The binder covers a patch of short strands and adjoining loops on the SH3b domain of the probable endopeptidase p60 from Listeria grayi, a surface that mixes aromatic, small polar and basic side chains.

Target sequence: KVEKSVSATWLNVRHAPDANEKILTSLKGRTVVKVESSEANGWNKISFDNGKTGYVNGKYLSDAK

The binder is an antibody Fv with this starting sequence: VH: EVQLVESGGGLVQPGGSLRLSCAASGFTFSDYVMNWVRQAPGKGLEWVSWINPDGSDTYYADSVKGRFTISRDNAKNSLSLQMNSLRDEDTAVYYCARAMDYGDVPAGFVWGQGTTVTVSS VL: DIQMTQSPSSVSASVGDRVTITCRASQGDDDYLAWYQQKPGKAPKFLIYAADKLQSGVPSRFSGSGSGTDFTLTISSLQPEDFATYYCLQLGSPPLTFGGGTKVEIK

Co-folded model of the target and the binder:
């Protein structure tokens, strides 16, 4: 599993890998998440907050330091 | 239509406390990042704090960290700002602001009318 | 933190003039820049998002441009209702920061 960091001021997390799907929450910038998988359309399944999962647009993730 | 109505402002002495509230209507409140932004008399705008849609995380400007607490009640469509240890420089109009998104990241705000906080001896 | 330097701090103009306002970011960003209009005693009104996209209901005489560190708001033909203070806001990197404002005044 790869750790990445939110690179925008905040980033919406969705229940499915599509911008039309329900928003579950938002992560603040510099939040570190684990990338569980990557979709061909650029969306990443992530885990966060001790076991919660969701999907984010991978464009707004960067390498964690 | 989207409406944000702030309340709870007033006159308070340095070291005092106030709690601001914002009543939201016209949208699904629990879907949005909410913010407080303030404007000191004759000055520009300053971002104060935000809270994510489910209320599980918050972020604060350095100038208010440790003194202000943002919170939300999604069942009542309300946003709050608890302000403690108030200082003269906290004097401002405080705006409740709903985030607007472009894609999944912020694009701007929809603003309330503001409520005035005056911190003075 | 990204500092937003907005210029000019004020401009005197006549109805019909073209007015140009700039914001410069201290660091390059993702073009997540918004522009707001504020009249005395009123909340800011949203004009432009994502540097160059016009918010619904905003007259077409307003436009935004720029990328990286340099951003511009243009009013192509100033109208009486446009005399106000204008602010830029960067939303690409926390904390959120506003420019210092540009007051557009009647000449």
């Amino acid at each position: 599993k790869v750790e990445k960091s939110v690179s925008a001021t905040w980033l919406n997390v969705r229940h499915a890998p599509d911008a039309n799907e329900k928003i579950l929450t938002s992560l603040k910038g510099r939040t570190v998440v684990k990338v569980e998988s990557s979709e061909a359309n650029g969306w990443n399944k992530i885990s966060f907050d001790n076991g919660k999962t969701g999907y984010v647009n991978g464009k707004y993730l960067s390498d964690a330091k | 239509e989207v409406q944000l109505v702030e309340s709870g402002g007033g006159l308070v002495q340095p070291g005092g406390s106030l709690r601001l509230s914002c009543a939201a209507s016209g949208f699904t409140f629990s879907d949005y990042v909410m913010n407080w932004v303030r404007q000191a008399p004759g000055k520009g705008l300053e971002w104060v704090s935000w809270i994510n849609p489910d209320g599980s995380d918050t972020y604060y400007a350095d100038s208010v960290k440790g003194r202000f607490t943002i919170s939300r009640d999604n069942a009542k469509n309300s946003l709050s700002l608890q302000m403690n240890s108030l200082r003269d420089e906290d004097t401002a109009v405080y705006y409740c602001a709903r985030a607007m998104d472009y894609g999944d990241v912020p694009a701007g705000f929809v603003w309330g009318q503001g409520t005035t906080v005056t911190v003075s001896s | 933190d990204i500092q937003m330097t907005q210029s000019p701090s004020s401009v005197s103009a006549s109805v019909g003039d073209r007015v140009t306002i700039t914001c410069r970011a201290s660091q390059g960003d993702d073009d997540y820049l918004a522009w707001y209009q504020q009249k005395p005693g009123k909340a800011p009104k949203f004009l432009i998002y994502a540097a160059d996209k016009l918010q619904s209901g905003v007259p077409s005489r307003f436009s935004g441009s720029g990328s990286g560190t340099d951003f511009t708001l243009t009013i192509s033909s100033l109208q009486p209702e446009d005399f106000a203070t204008y602010y830029c806001l960067q939303l690409g990197s926390p904390p959120l920061t506003f420019g210092g404002g540009t007051k557009v005044e009647i000449k």

All structures and outcomes here come from computation, and no affinity has been measured. Binder residues are marked heavy or light and numbered sequentially along each chain, and residues with no chain name belong to the target. Each mutant is made from, and compared with, the best design so far, called the working design.

The first mutant, heavy V33→Q, replaces a CDR-H1 valine that rests against the target's W10. Predicted binding is reduced, and the edit is dropped. No reliable pose emerges to show why, although a longer, polar side chain may be costly to bury unless its surroundings let it form hydrogen bonds.

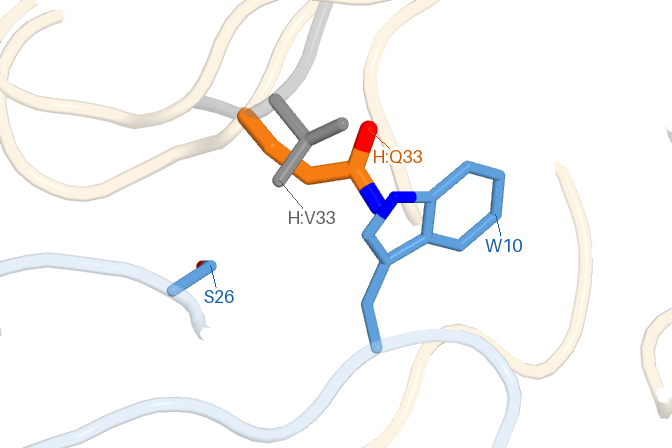
Heavy V33→Q beside target W10 and S26, with the old side chain gray, the new one orange and the target's residues blue. Each close-up shows one of several predicted models, with close polar atoms joined by dashes; some don't hold up in repeat predictions, and the text doesn't count them.

In heavy D57→S/light P94→L, the CDR-H2 aspartate starts in a salt bridge with K28, while the CDR-L3 proline touches T9 and G29 and hydrogen-bonds to R30 through its backbone. The modelled interface improves, and this mutant becomes the working design. Heavy S57 only grazes K28, whereas light L94 lies against T9 and K28. Contact from the larger leucine may outweigh the lost polar bonds, but the paired edits leave the credit uncertain.

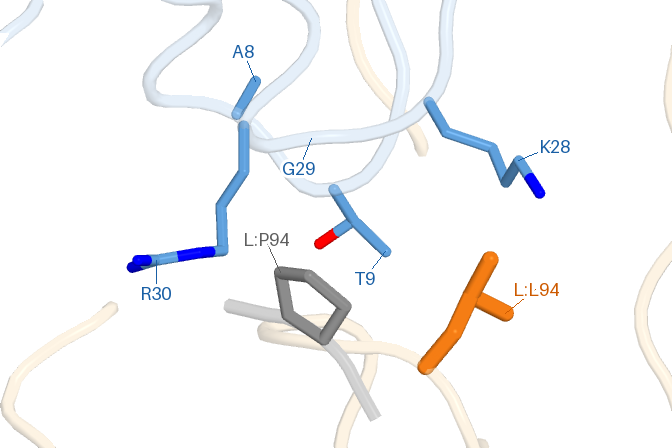
Light P94→L among target T9, K28, G29 and R30.

Heavy M100→L/D104→G alters CDR-H3. The methionine has no lasting contact with the target, but the aspartate pairs backbone to backbone with N12 and forms a salt bridge with R14. The mutant comes out far behind in the prediction and cannot be placed with confidence. Glycine removes the charge and loosens the backbone, a plausible cause, though the methionine could also help shape the loop.

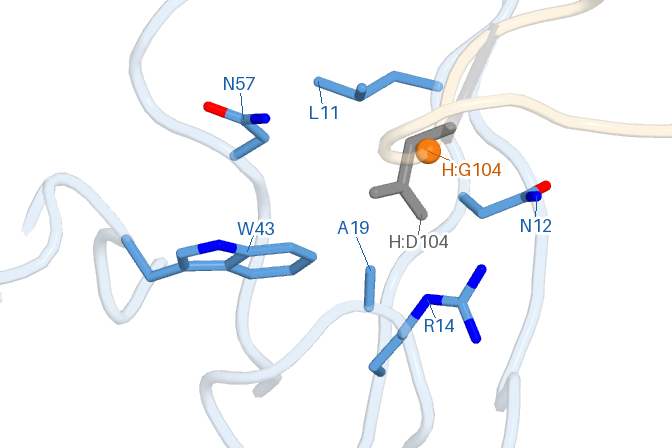
Heavy D104→G near target L11, N12, R14 and W43.

Light Y32→I changes a CDR-L1 tyrosine that touches A8 in the working design. Predicted binding is essentially unchanged, so the tyrosine stays. The isoleucine makes no persistent contact, while elsewhere heavy Y59 meets K28. The aromatic ring appears to contribute little here.

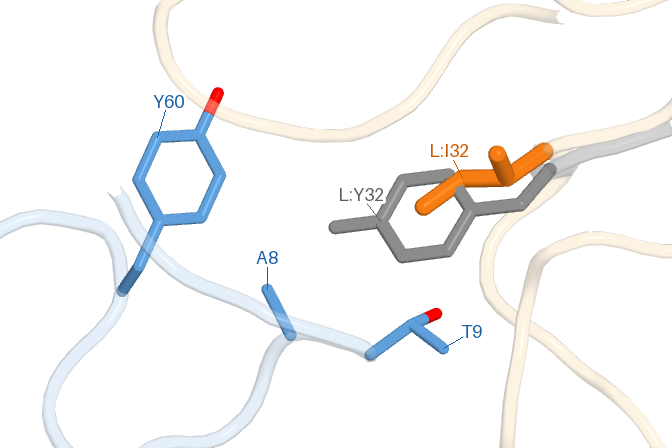
Light Y32→I with target A8, T9 and Y60.

Heavy V33→Q/D101→N edits the valine on W10 together with a CDR-H3 aspartate that hydrogen-bonds to N12. The pair is predicted to stabilize the complex, and both edits are carried forward. Heavy Q33 lies against W10 and S26 and hydrogen-bonds to N12 and S26, while heavy N101 bonds to W10. Since the glutamine alone fares worse in the starting design, its value seems to depend on context. Perhaps the asparagine leaves N12 free for it, although the two edits already adopted may also matter.

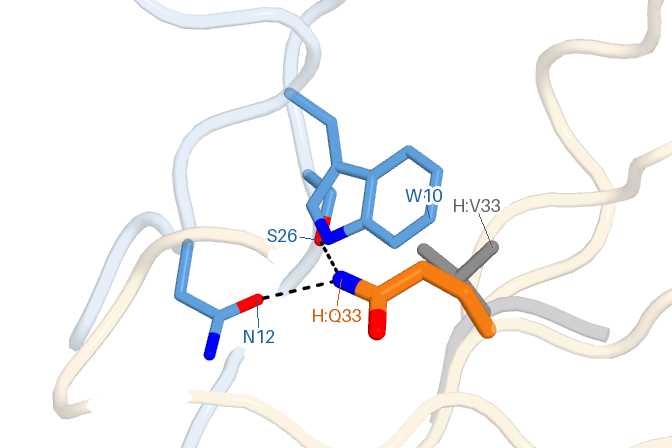
Heavy V33→Q with target W10, N12 and S26.

Heavy P106→S/light L91→D replaces a CDR-H3 proline that sits against T9 and W10 and a CDR-L3 leucine whose backbone hydrogen-bonds to T9. Predicted binding is greatly reduced, with no dependable pose. Two nonpolar side chains turn polar at once, and either change could disturb how these loops meet the target.

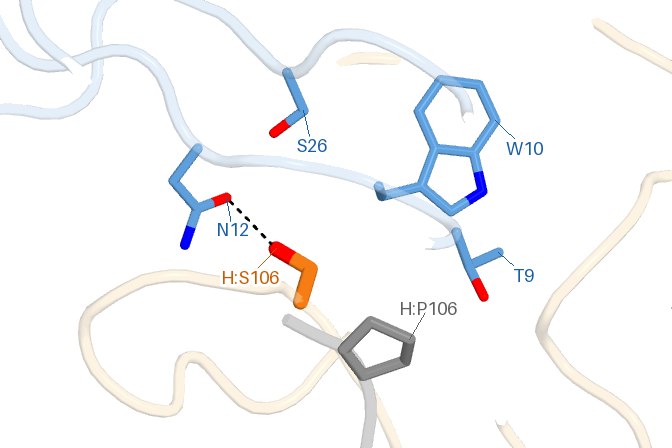
Heavy P106→S near target T9, W10, N12 and S26.

Heavy D31→I/P106→L puts leucine in place of the same proline and changes a CDR-H1 aspartate that touches I23. This mutant falls far behind in the prediction, and its placement is uncertain. If the proline edit is responsible, hydrophobicity alone may be no substitute for a compact ring that restrains the backbone.

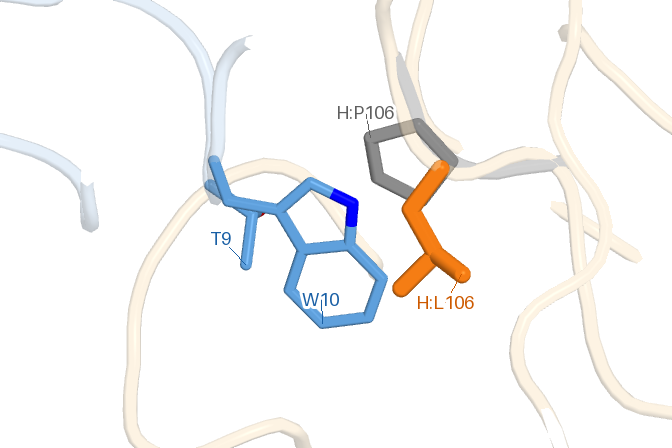
Heavy P106→L beside target T9 and W10.

Heavy Q33→I/P106→S changes two neighbours of W10, the proline and the glutamine that also bonds to N12 and S26. Together the edits are predicted to destabilize the complex severely. There is no trustworthy pose to inspect, but isoleucine cannot supply the amide's hydrogen bonds, and serine probably makes CDR-H3 more flexible.

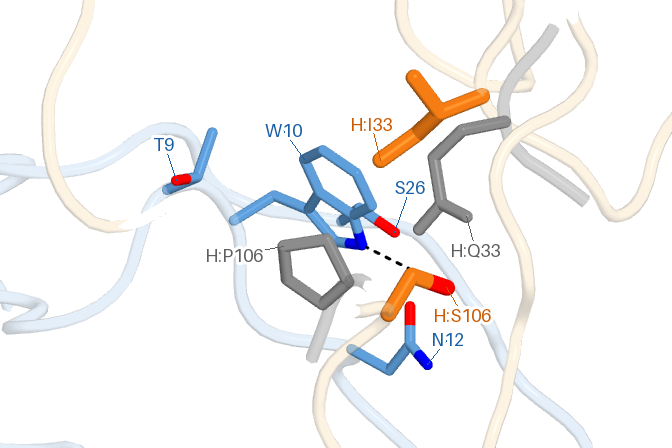
Heavy Q33→I/P106→S with target T9, W10, N12 and S26.

Heavy A99→F exchanges a CDR-H3 alanine in contact with W10 for phenylalanine. Predicted binding is sharply reduced, and no clear binding mode remains. The likely reason is crowding: where a methyl group already reaches the tryptophan, there may be no room for a phenyl ring.

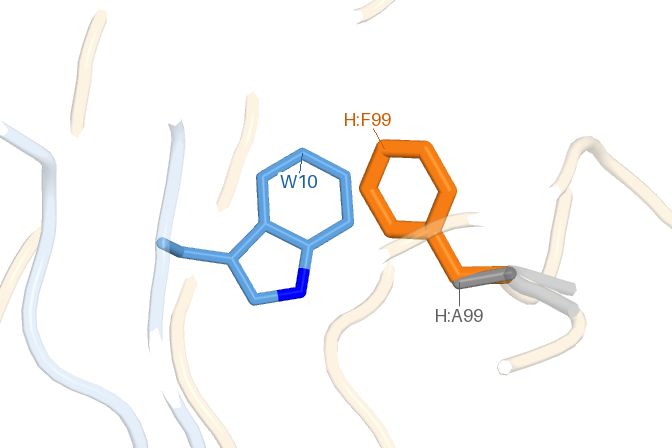
Heavy A99→F beside target W10.

Heavy S57→D returns aspartate to the position where serine scarcely reaches K28. It comes out slightly ahead in the prediction and joins the working design. Heavy D57 regains its contact and salt bridge with K28, and heavy Y59 also settles against that lysine. Charge pairing probably explains the small gain, which in turn suggests that light P94→L is the useful half of the earlier pair.

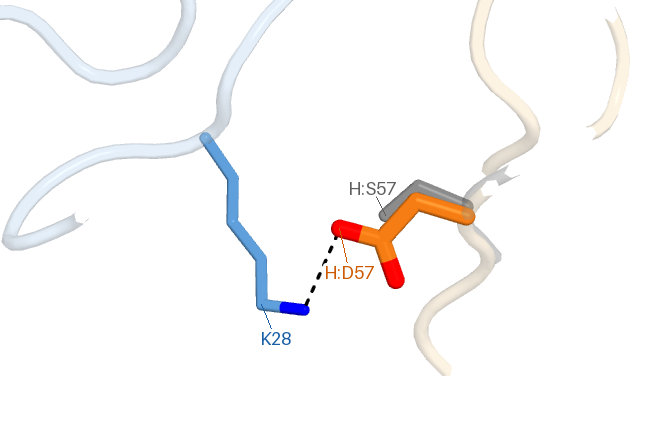
Heavy S57→D beside target K28.

Heavy Q33→I/V105→T edits the glutamine, now hydrogen-bonded to W10, N12 and S26, and a CDR-H3 valine that lies against A8 and Y60. The modelled interface deteriorates greatly. Heavy I33 still touches W10 and S26 but makes none of those bonds, and heavy T105 keeps the valine's neighbours. Heavy D31, D54 and D57 also lose close contacts. The missing hydrogen bonds are a likely cost, and placing a hydroxyl on a largely nonpolar patch may be another.

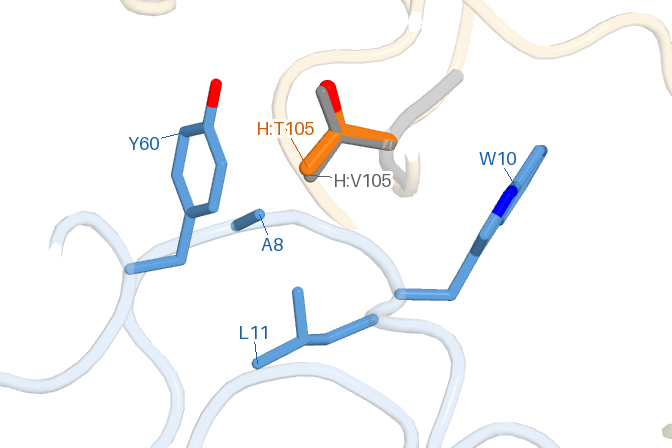
Heavy V105→T among target A8, W10, L11 and Y60.

Heavy D54→H/P106→G replaces a CDR-H2 aspartate that hydrogen-bonds to T25, along with the proline on T9 and W10. The prediction puts this mutant far behind, without a settled pose. Histidine may fit poorly beside T25, and glycine offers neither the proline's surface nor its stiffness, but the two effects cannot be separated.

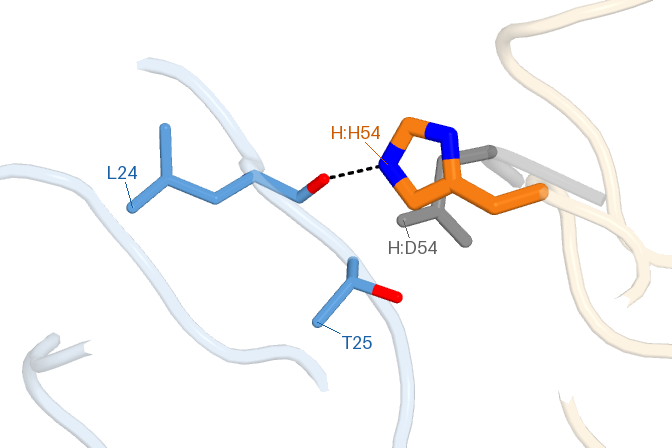
Heavy D54→H beside target L24 and T25.

Heavy D104→Q changes only the aspartate that hydrogen-bonds to N12 and pairs with R14. The edit is predicted to destabilize the complex greatly, leaving no reliable arrangement of the partners. Glutamine is polar but longer and uncharged, so the site appears to need the charge of aspartate, its short reach, or both.

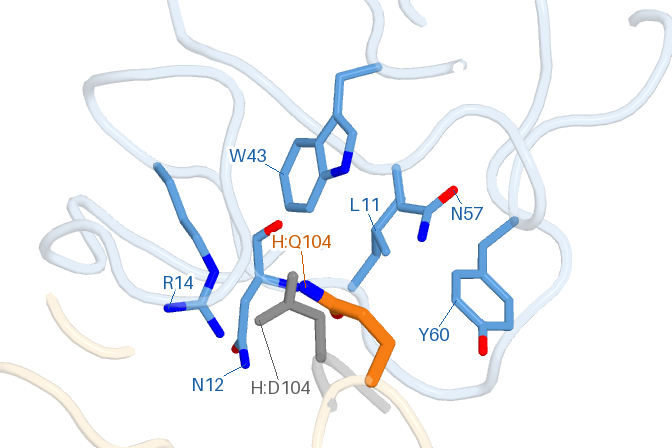
Heavy D104→Q near target L11, N12, R14 and W43.

In heavy N101→V/light L96→V, both original residues meet W10, the asparagine through a hydrogen bond and the CDR-L3 leucine through nonpolar contact. Predicted binding is much reduced, and the pose is unresolved. A valine side chain cannot hydrogen-bond and is shorter than leucine, so either edit may leave the tryptophan less well held.

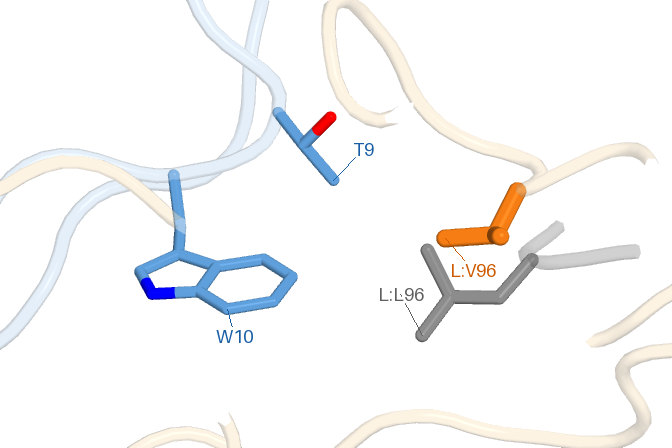
Light L96→V beside target T9 and W10.

Heavy N101→D/P106→S swaps the asparagine bonded to W10 for the starting aspartate and puts serine in place of the proline on T9 and W10. The mutant comes out far behind in the prediction, with no convincing pose. Every mutant lacking this proline fares poorly, which suggests that it matters, yet each carries a second edit. Here the added charge could also upset the bonding around heavy Q33.

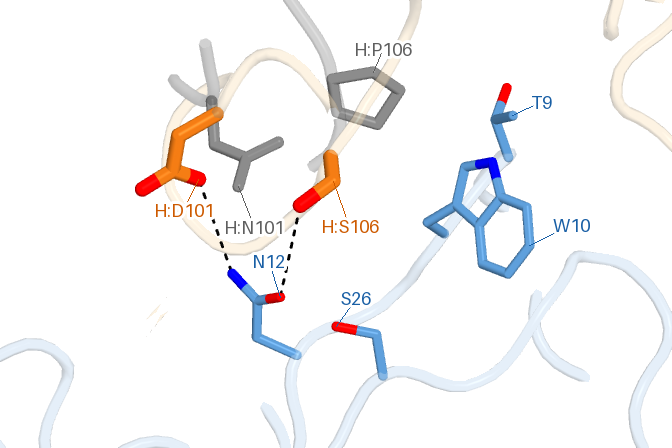
Heavy N101→D/P106→S with target T9, W10, N12 and S26.

Heavy Y59→D/D104→W alters the CDR-H2 tyrosine against K28 and the aspartate that engages N12 and R14. The modelled interface deteriorates severely, and the antibody adopts a different pose. Heavy W104 now lies on S7 and A8, while heavy D59 merely brushes N12 and S26. The bulky, neutral tryptophan probably cannot fill the aspartate's role, although losing the tyrosine may contribute.

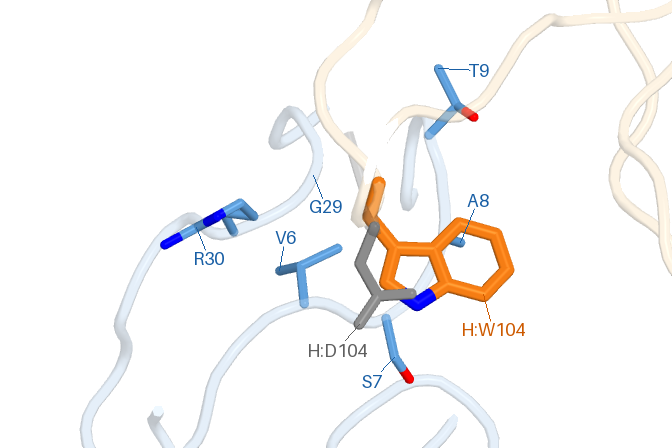
Heavy D104→W near target S7, A8 and T9, with the old binder laid onto the new pose.

Heavy Q33→Y puts an aromatic ring where the glutamine bonds to W10, N12 and S26. Predicted binding is greatly reduced, and the antibody has no well-defined position on the target. Tyrosine is probably too large and rigid to reproduce the amide's bonds in this space.

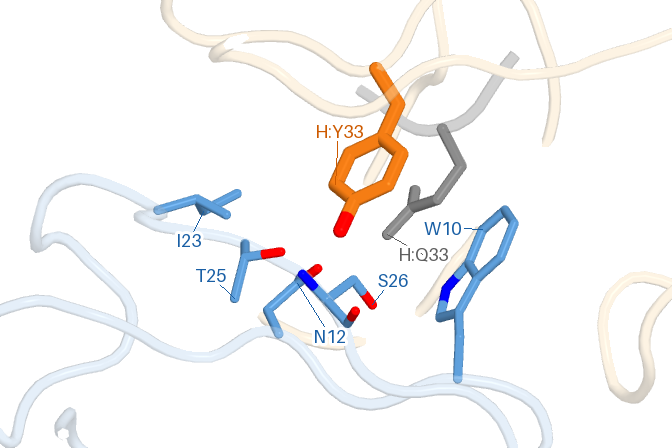
Heavy Q33→Y among target W10, N12, T25 and S26.

The best design overall carries heavy V33→Q/heavy D101→N/light P94→L, with heavy D57 back as it began. It comes out far ahead of the start in the prediction, and its interface is modelled with confidence.

Final sequence: VH: EVQLVESGGGLVQPGGSLRLSCAASGFTFSDYQMNWVRQAPGKGLEWVSWINPDGSDTYYADSVKGRFTISRDNAKNSLSLQMNSLRDEDTAVYYCARAMNYGDVPAGFVWGQGTTVTVSS VL: DIQMTQSPSSVSASVGDRVTITCRASQGDDDYLAWYQQKPGKAPKFLIYAADKLQSGVPSRFSGSGSGTDFTLTISSLQPEDFATYYCLQLGSLPLTFGGGTKVEIK

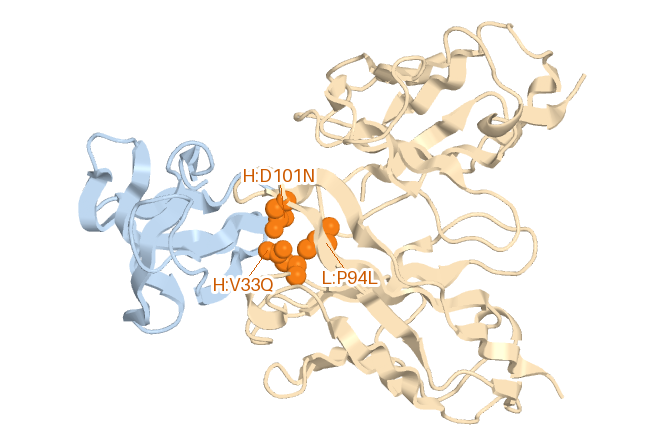
The whole final complex, with the target pale blue, the binder pale orange and the side chains that differ from the start as orange spheres.

The predictions favor a binder that surrounds W10 closely, with a small residue at heavy A99 and nonpolar contacts from heavy W50, heavy P106 and light L96. Beside these they favor the amides of heavy Q33 and N101 in combination, which between them hydrogen-bond to W10, N12 and S26. The target's basic residues are best met by aspartates, heavy D104 for R14 and, more modestly, heavy D57 for K28. Leucine appears to suit light 94, against T9 and K28. The best design also keeps heavy V105 on A8 and Y60, heavy N52 and D54 bonded to T25, and the CDR-L3 backbone bonded to T9, whereas light Y32 tolerates isoleucine. The predictions argue against aromatic bulk at heavy 33 or 99 and against replacing heavy D104. On the weaker evidence of paired edits, they also discourage isoleucine at heavy 33 and the loss of heavy P106.